A lone aspartate supplies the only acidic side chain in this binding site on a DUF6129 domain-containing protein from Gammaproteobacteria. The rest of the site is built from strands and loops with mostly nonpolar or small polar side chains, and its partner here is a 69-residue minibinder.

Target sequence: MLEEALLDNLAAQAAQAPLDDARLAELRLAFPGLSLTLCSDNDVPPKLQPVRGGEGFSLYLVDAREHCASLTNDAQNASGVVLALHDDD

Starting binder: SPDFMLYLMKLPDGEYVLIRVDEDRSEARAVNDPGVVAEIIDGNKVLVTLKSGRKFILDLDKRTYVEVN

Backbone model:
Amino acid sequence: MLEEALLDNLAAQAAQAPLDDARLAELRLAFPGLSLTLCSDNDVPPKLQPVRGGEGFSLYLVDAREHCASLTNDAQNASGVVLALHDDD
Amino acid sequence: SPDFMLYLMKLPDGEYVLIRVDEDRSEARAVNDPGVVAEIIDGNKVLVTLKSGRKFILDLDKRTYVEVN
């Protein structure tokens, strides 16, 4: 389960600087126990809606209850986050 | 853009590899780690090779994966 306040805080911190590998490492330290992954927004299935967003990124949740995890909108059963970067080009 | 599916494989170190597979299953690629190679090897399976050389078979229908030699 991921609380709304945690998601708000994560989105706010993710908005503070460009999301590169170094920034991801900082966010992982700030949110220990939370699985964080970066990918391109273009690689998120288009029917899935983000749960949060900021300038240049969208936030999606990960449900890891099944063997192969999946993206979800259900914070009750989520344990991880994918930060999806928007394409500047 | 054509429709696609995204499969999330949790690695032994706790991080995910994200595998994008086109709806018609003609192409698969890892989208969050350039060192990972994904290849369709059967109409419903993907061979995933990590940078370390470790290999996994991802079953697209069952949404399961196992490490192989």

All structures and outcomes here are computed predictions, untested by experiment. Each candidate makes one or more swaps in the parent, meaning the best binder so far, and the parent changes only when a candidate beats it.

## Candidate 1

Problem: Phe4Val/Tyr65Ile replaces two aromatic residues. Phe4, on the binder's first strand, rests against target Asp43, Val44, Pro45 and Pro46, while Tyr65, on its seventh, meets target His67 and Cys68. How do smaller, branched side chains fare?

Solution: The pair underperforms badly in silico, and no reliable complex emerges. Lost aromatic packing is a plausible cause, though either swap could be responsible.

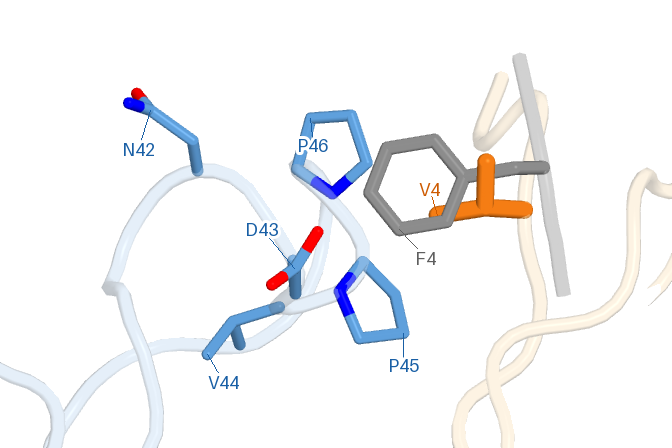
Phe4Val beside target Asn42 through Pro46, with the old side chain in gray, the new one in orange and target residues in blue. In every panel, a dashed line is a polar contact in that particular model; the text counts only contacts that most of the models share.

## Candidate 2

Problem: Tyr65Phe removes the hydroxyl from a ring lying against target His67 and Cys68. What follows?

Solution: Predicted binding is essentially unchanged. Phenylalanine keeps the packing and the hydrogen bond from its own backbone to target His67, so the hydroxyl appears dispensable.

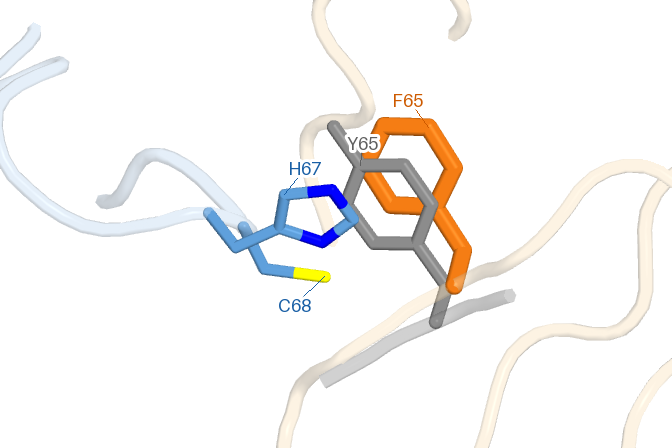
Tyr65Phe with target His67 and Cys68.

## Candidate 3

Problem: Asn32Leu/Tyr65Met changes a loop residue that grazes target Thr37, Leu38 and Cys39, along with the ring beside target His67 and Cys68. What is the effect?

Solution: The predicted effect is strongly negative, leaving the binder's placement uncertain. Flexible methionine may be a poor substitute for a flat ring, or the loop may need its polar asparagine.

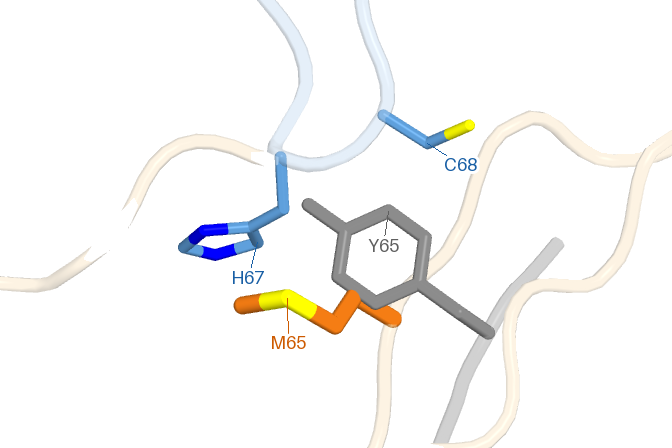
Tyr65Met with target His67 and Cys68.

## Candidate 4

Problem: Binder Leu8, on the first strand, touches target Val62, Ala69 and Leu71 and pairs backbones with Ala69. Binder Arg63, on the seventh, hydrogen-bonds to the backbone of target Cys68 and Ala69. What does Leu8Val/Arg63Leu do?

Solution: It is predicted to impair binding. Val8 keeps the backbone pairing but trades target Leu71 for Ser70, and Leu63 only brushes target Cys68. New contacts elsewhere, including a backbone bond from binder Lys10 to target His67, do not compensate. Valine may be too short, but its effect is not isolated.

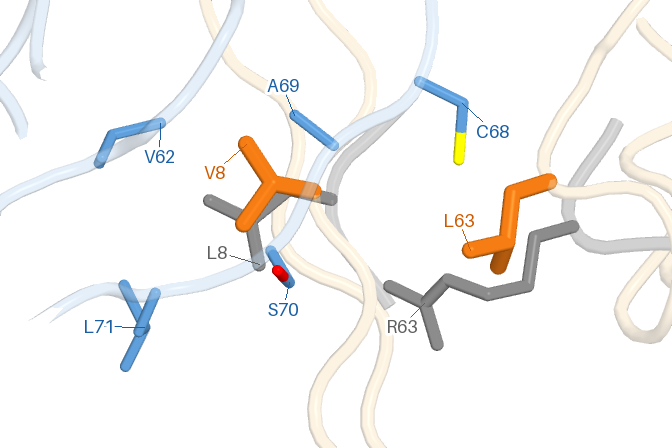
Leu8Val/Arg63Leu with target Val62 and Cys68 through Leu71.

## Candidate 5

Problem: On the binder's second strand, Arg20 forms a salt bridge with target Asp43 and bonds to the backbone of target Asn42. The binder's loop residue Val31 touches the same aspartate. How does Arg20Glu/Val31Met compare?

Solution: It underperforms severely in silico, with no dependable binding arrangement. Glutamate probably repels the aspartate that arginine attracted, and the longer methionine may also fit poorly.

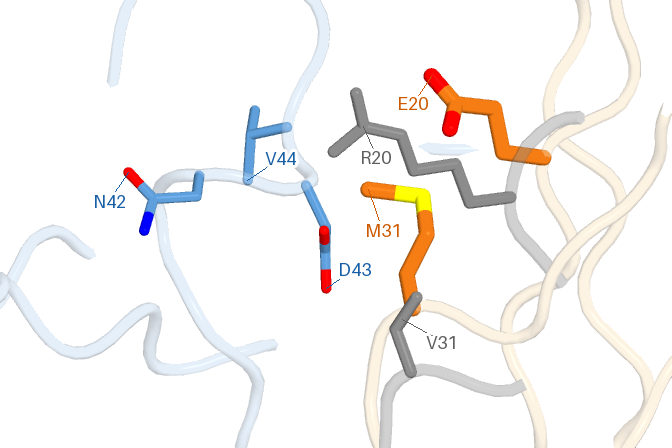
Arg20Glu/Val31Met with target Asn42, Asp43 and Val44.

## Candidate 6

Problem: Leu18Met alters a second-strand residue that sits against target Cys39 and Val82. What does an unbranched side chain do here?

Solution: The swap is predicted to improve binding, and this candidate becomes the parent. Met18 retains those neighbours and also reaches target Thr37. Its length and flexibility probably let it follow the surface of the target's strands while remaining nonpolar.

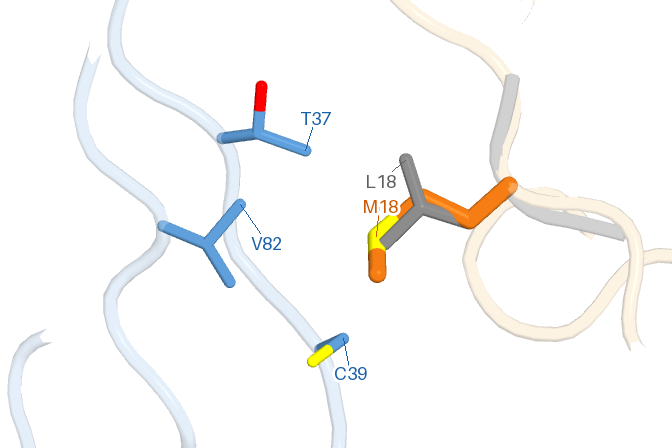
Leu18Met with target Thr37, Cys39 and Val82.

## Candidate 7

Problem: In this parent, Leu8 touches target Val62 and Ala69, and Val31 touches target Asp43. Leu8Ile/Val31Ile moves a branch in the first and adds a carbon to the second. What is the result?

Solution: The pair outperforms the parent in silico and is carried forward alongside Met18. Ile8 keeps the backbone bond to target Ala69 and exchanges target Val62 for Ser70 and Leu71, while Ile31 adds target Cys39. Binder Gly14 gains a bond to target Ser35, and binder Tyr16 gains target Thr37 and Gly80, although some contacts lapse, including Met18's with target Cys39. A snugger overall fit seems likely, but neither swap can take sole credit.

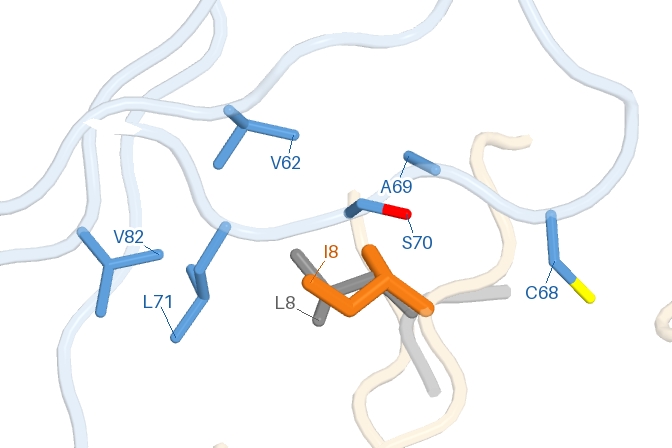
Leu8Ile with target Val62, Cys68 through Leu71, and Val82.

## Candidate 8

Problem: Tyr65Ser keeps a hydroxyl but removes the ring from a residue that hydrogen-bonds to target His67 and lies against it and Cys68. How does it fare?

Solution: The predicted effect is negative. Ser65 retains only its backbone bond to target His67, and binder Arg63 loses its backbone pairing with target Cys68. Set beside Candidate 2, this suggests that the ring matters more than the hydroxyl.

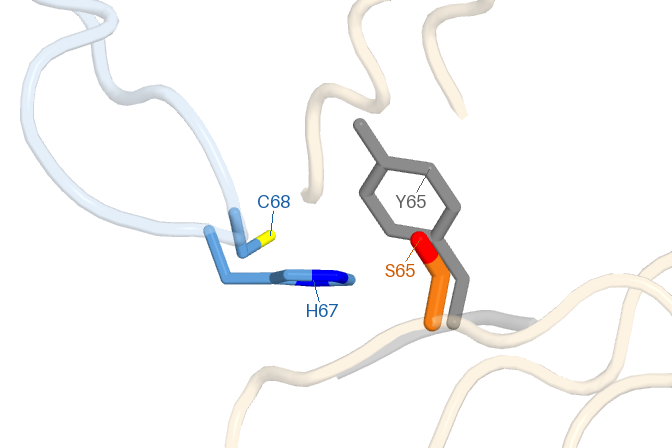
Tyr65Ser with target His67 and Cys68.

## Candidate 9

Problem: Leu6Ala/Arg63Lys trims a first-strand residue spanning target Pro45 and Leu71, and changes the basic residue that leans on and pairs with target Cys68. What happens?

Solution: The swaps are predicted to impair binding greatly. Ala6 no longer reaches target Leu71, and Lys63 keeps the backbone bond but loses its packing. A hydrophobic gap left by alanine is a reasonable suspect, though lysine may contribute.

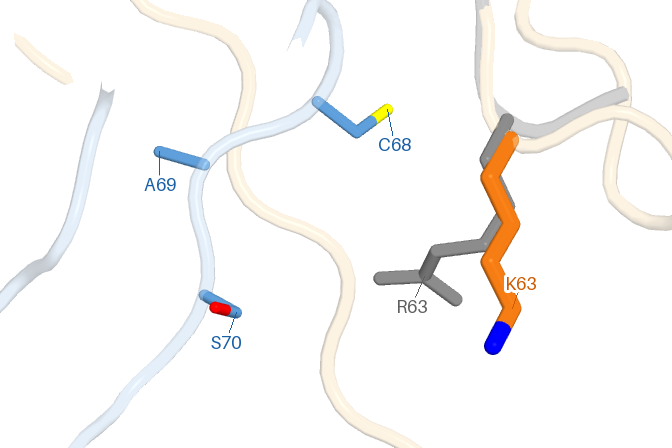
Arg63Lys with target Cys68, Ala69 and Ser70.

## Candidate 10

Problem: Tyr16, on the binder's second strand, covers target Ser35, Thr37, Val62 and Gly80, while binder Arg63 meets target Cys68. What comes of Tyr16Asn/Arg63Lys?

Solution: In silico it underperforms by a wide margin, and the binder cannot be placed reliably. Small, polar asparagine probably cannot cover the surface that the ring did. Since Arg63Lys is again present, the blame cannot be divided.

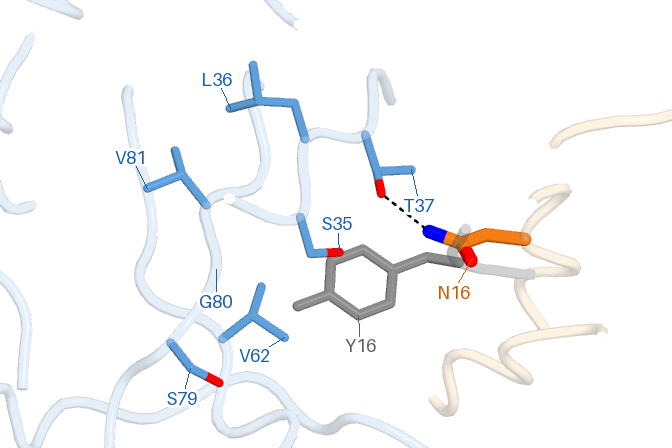
Tyr16Asn with target residues including Ser35, Thr37, Val62 and Gly80.

## Candidate 11

Problem: The parent's Asn32 now touches and hydrogen-bonds to target Thr37, and its Arg63 adjoins target Cys68. What does Asn32Met/Arg63Thr bring?

Solution: A large negative effect is predicted, with no trustworthy complex. Methionine lacks asparagine's hydrogen-bonding amide, which may matter here. As in Candidate 3, however, a second swap clouds the interpretation.

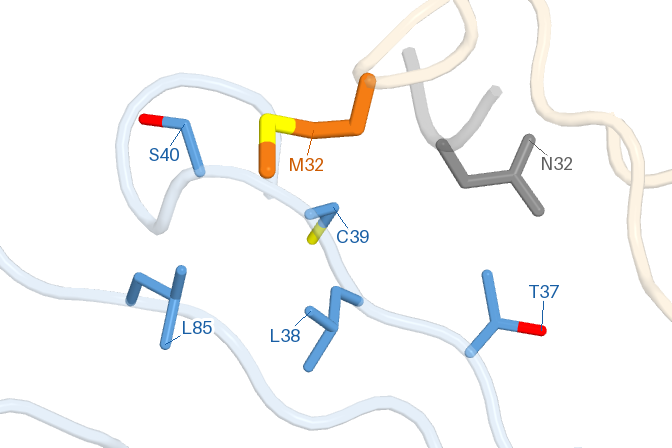
Asn32Met with target Thr37 through Ser40 and Leu85.

## Candidate 12

Problem: Phe4Arg puts a positive charge where a ring lies across target Asp43, Val44 and Pro45. How does the exchange turn out?

Solution: It underperforms in silico. Arg4 makes no lasting contact with the target, and binder Arg20 loses its salt bridge to target Asp43, instead touching that residue and bonding to its backbone. The valine and proline of this target loop apparently suit a nonpolar face better than a charge.

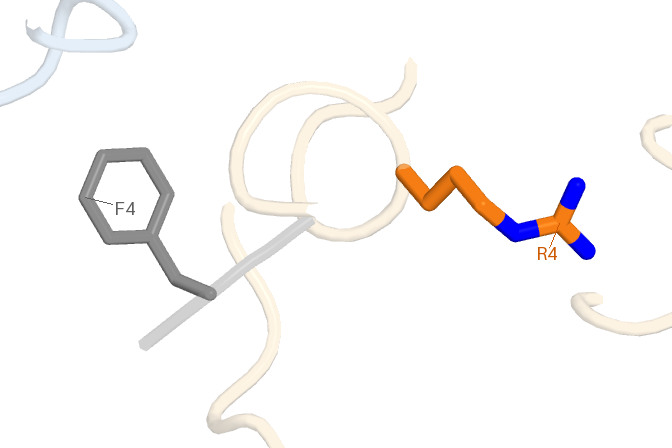
Phe4Arg, with the parent binder superimposed on the candidate's pose.

## Candidate 13

Problem: Val37Ser affects a residue on the binder's fourth strand that has no consistent contact with the target. What do you expect?

Solution: The predicted effect is strongly negative. Ser37 does not engage the target either, and the loss of binder Asn32's packing against target Thr37 hardly explains so large a change. Valine favors strands and may support the binder's own fold.

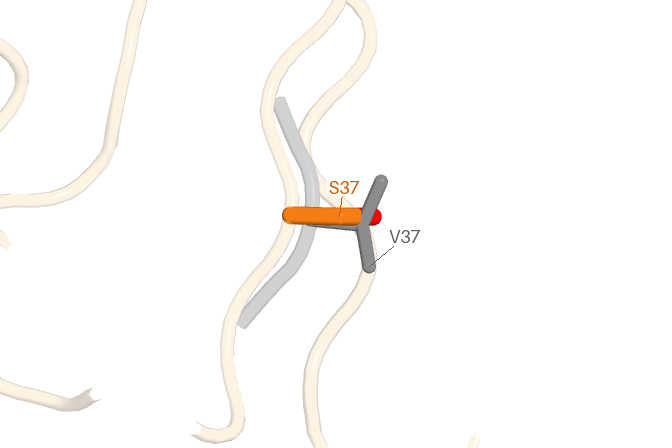
Val37Ser, with no target residue near enough to be shown.

## Candidate 14

Problem: Tyr65Phe returns in the current parent, where the tyrosine lies against target His67 and Cys68 and also bonds to the histidine's backbone. What is the effect in this setting?

Solution: The candidate is about level with the parent in silico. Phe65 only skims those residues and binder Arg63 loses its backbone bond, while binder Tyr7 gains contact with target Cys68. That gain may offset the losses, and the hydroxyl again seems optional.

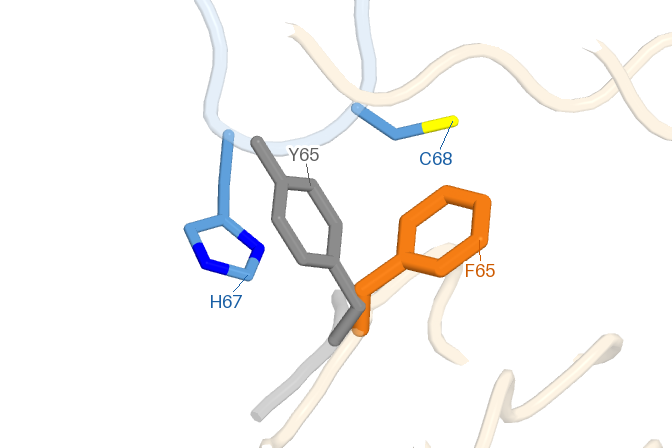
Tyr65Phe beside target His67 and Cys68.

## Candidate 15

Problem: Ile31Glu introduces a carboxylate at the loop position touching target Cys39 and Asp43. How does the design respond?

Solution: This swap is predicted to impair binding severely, and no convincing complex forms. The likely reason is that a negative charge now faces the target's aspartate, where a nonpolar side chain used to sit.

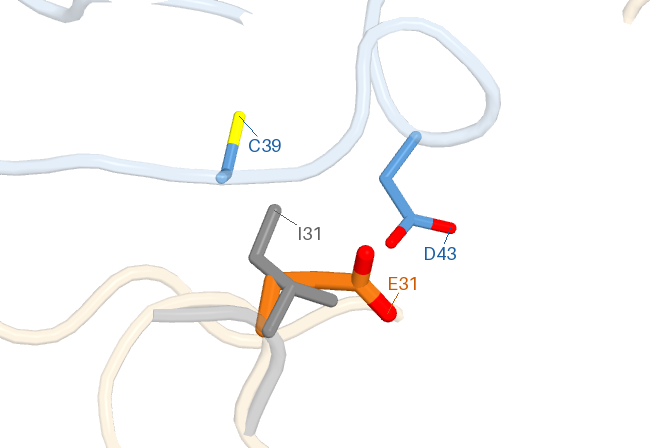
Ile31Glu, overlaid on the parent's pose, with target Cys39 and Asp43.

## Candidate 16

Problem: Ile31Tyr/Tyr65Phe enlarges the residue against target Cys39 and Asp43 and removes the hydroxyl near target His67. What is the combined effect?

Solution: The pair underperforms heavily in silico. Tyr31 keeps the same neighbours, but binder Asn32 loses its hydrogen bond to target Thr37, and several contacts at target His67 and Cys68 disappear. Because Tyr65Phe alone is neutral, the bulky Tyr31 is the probable cause, perhaps by displacing its loop.

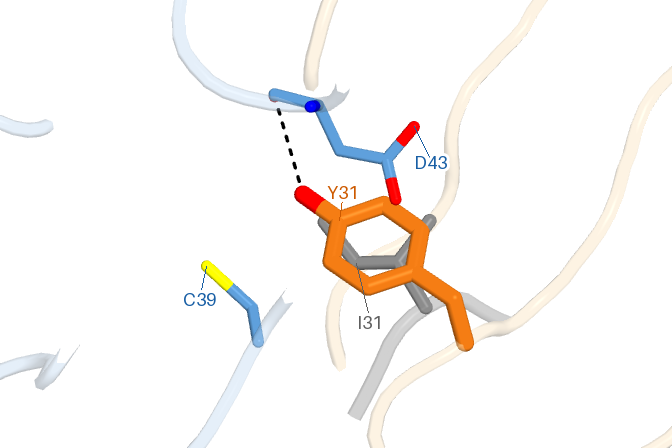
Ile31Tyr with target Cys39 and Asp43.

## Candidate 17

Problem: Gly14Leu adds a side chain to a second-strand residue whose backbone bonds to target Ser35. What follows?

Solution: Predicted binding stays much the same, so glycine remains. Leu14 preserves the bond and adds packing against target Gly33 and Ser35. These contacts may be too peripheral to bury much nonpolar surface.

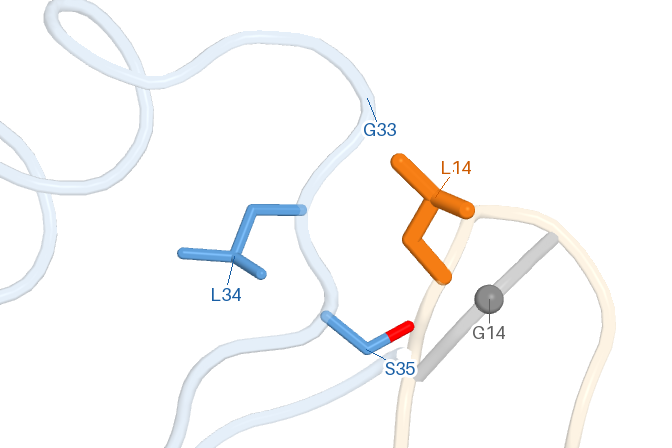
Gly14Leu with target Gly33, Leu34 and Ser35.

## Candidate 18

Problem: Ile31Leu replaces the side chain against target Cys39 and Asp43 with its isomer. How do the two compare?

Solution: Leucine is predicted to impair binding sharply. It loses target Cys39, which binder Met18 picks up, and binder Asn32 no longer nestles against target Thr37. The position seems to need branching at the beta carbon, next to the backbone, as in valine and isoleucine.

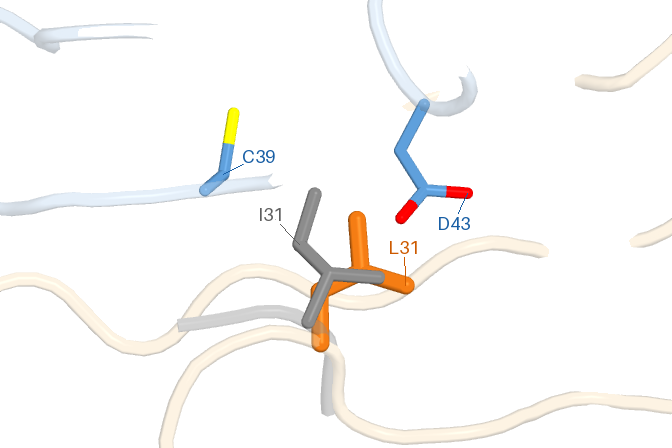
Ile31Leu with target Cys39 and Asp43.

## Candidate 19

Problem: Arg63Pro removes both the charge and the backbone NH from a residue that touches and pairs backbones with target Cys68. What happens?

Solution: The predicted effect is roughly neutral, and the parent stays. Pro63 loses the backbone bond but still rests on target Cys68, while binder Thr64 gains a hydrogen bond to target His67 that may compensate. Neither the charge nor the original bond appears essential.

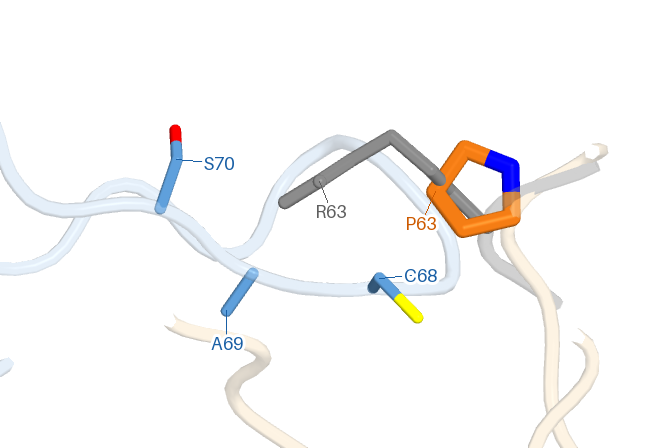
Arg63Pro with target Cys68, Ala69 and Ser70.

## What the predictions favor

The best design is Candidate 7, which carries Leu8Ile/Leu18Met/Val31Ile and far outperforms the starting binder in silico, with a confidently modelled interface.

Final binder: SPDFMLYIMKLPDGEYVMIRVDEDRSEARAINDPGVVAEIIDGNKVLVTLKSGRKFILDLDKRTYVEVN

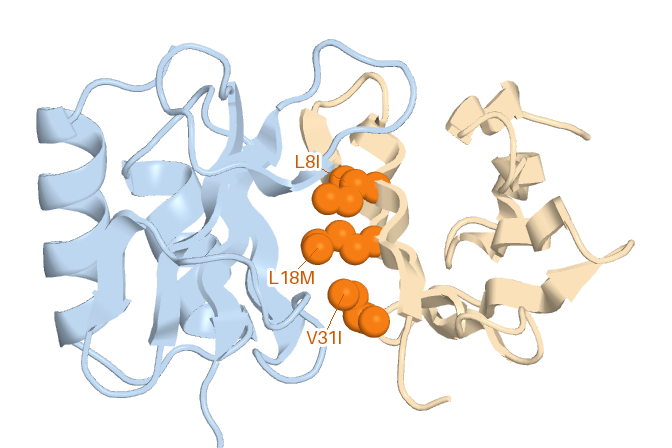
The final complex, with the target in pale blue, the binder in pale orange and the side chains changed from the start as orange spheres.

The predictions favor closely fitted nonpolar side chains along the binder's first two strands. Phe4 and Leu6 cover the region around target Pro45, and Ile8 reaches target Leu71 while pairing backbones with target Ala69. The target's strands appear to suit a broad ring at binder position 16 and a flexible methionine at 18, whose remaining partner in the final design is target Val82. The evidence for positions 6, 8 and 16 comes only from paired swaps.

Around target Asp43, the favored arrangement has salt bridges from binder Arg20 and Arg29, plus a compact, beta-branched residue at 31. Next to it, binder Asn32 hydrogen-bonds to target Thr37. Near target His67 and Cys68, either tyrosine or phenylalanine serves at binder position 65, and position 63 tolerates proline.

The predictions argue against acidic residues facing target Asp43, arginine at binder position 4, leucine or a bulky ring at 31, and loss of the ring at 65. They also favor keeping binder Val37, which seems to matter even without a steady contact with the target.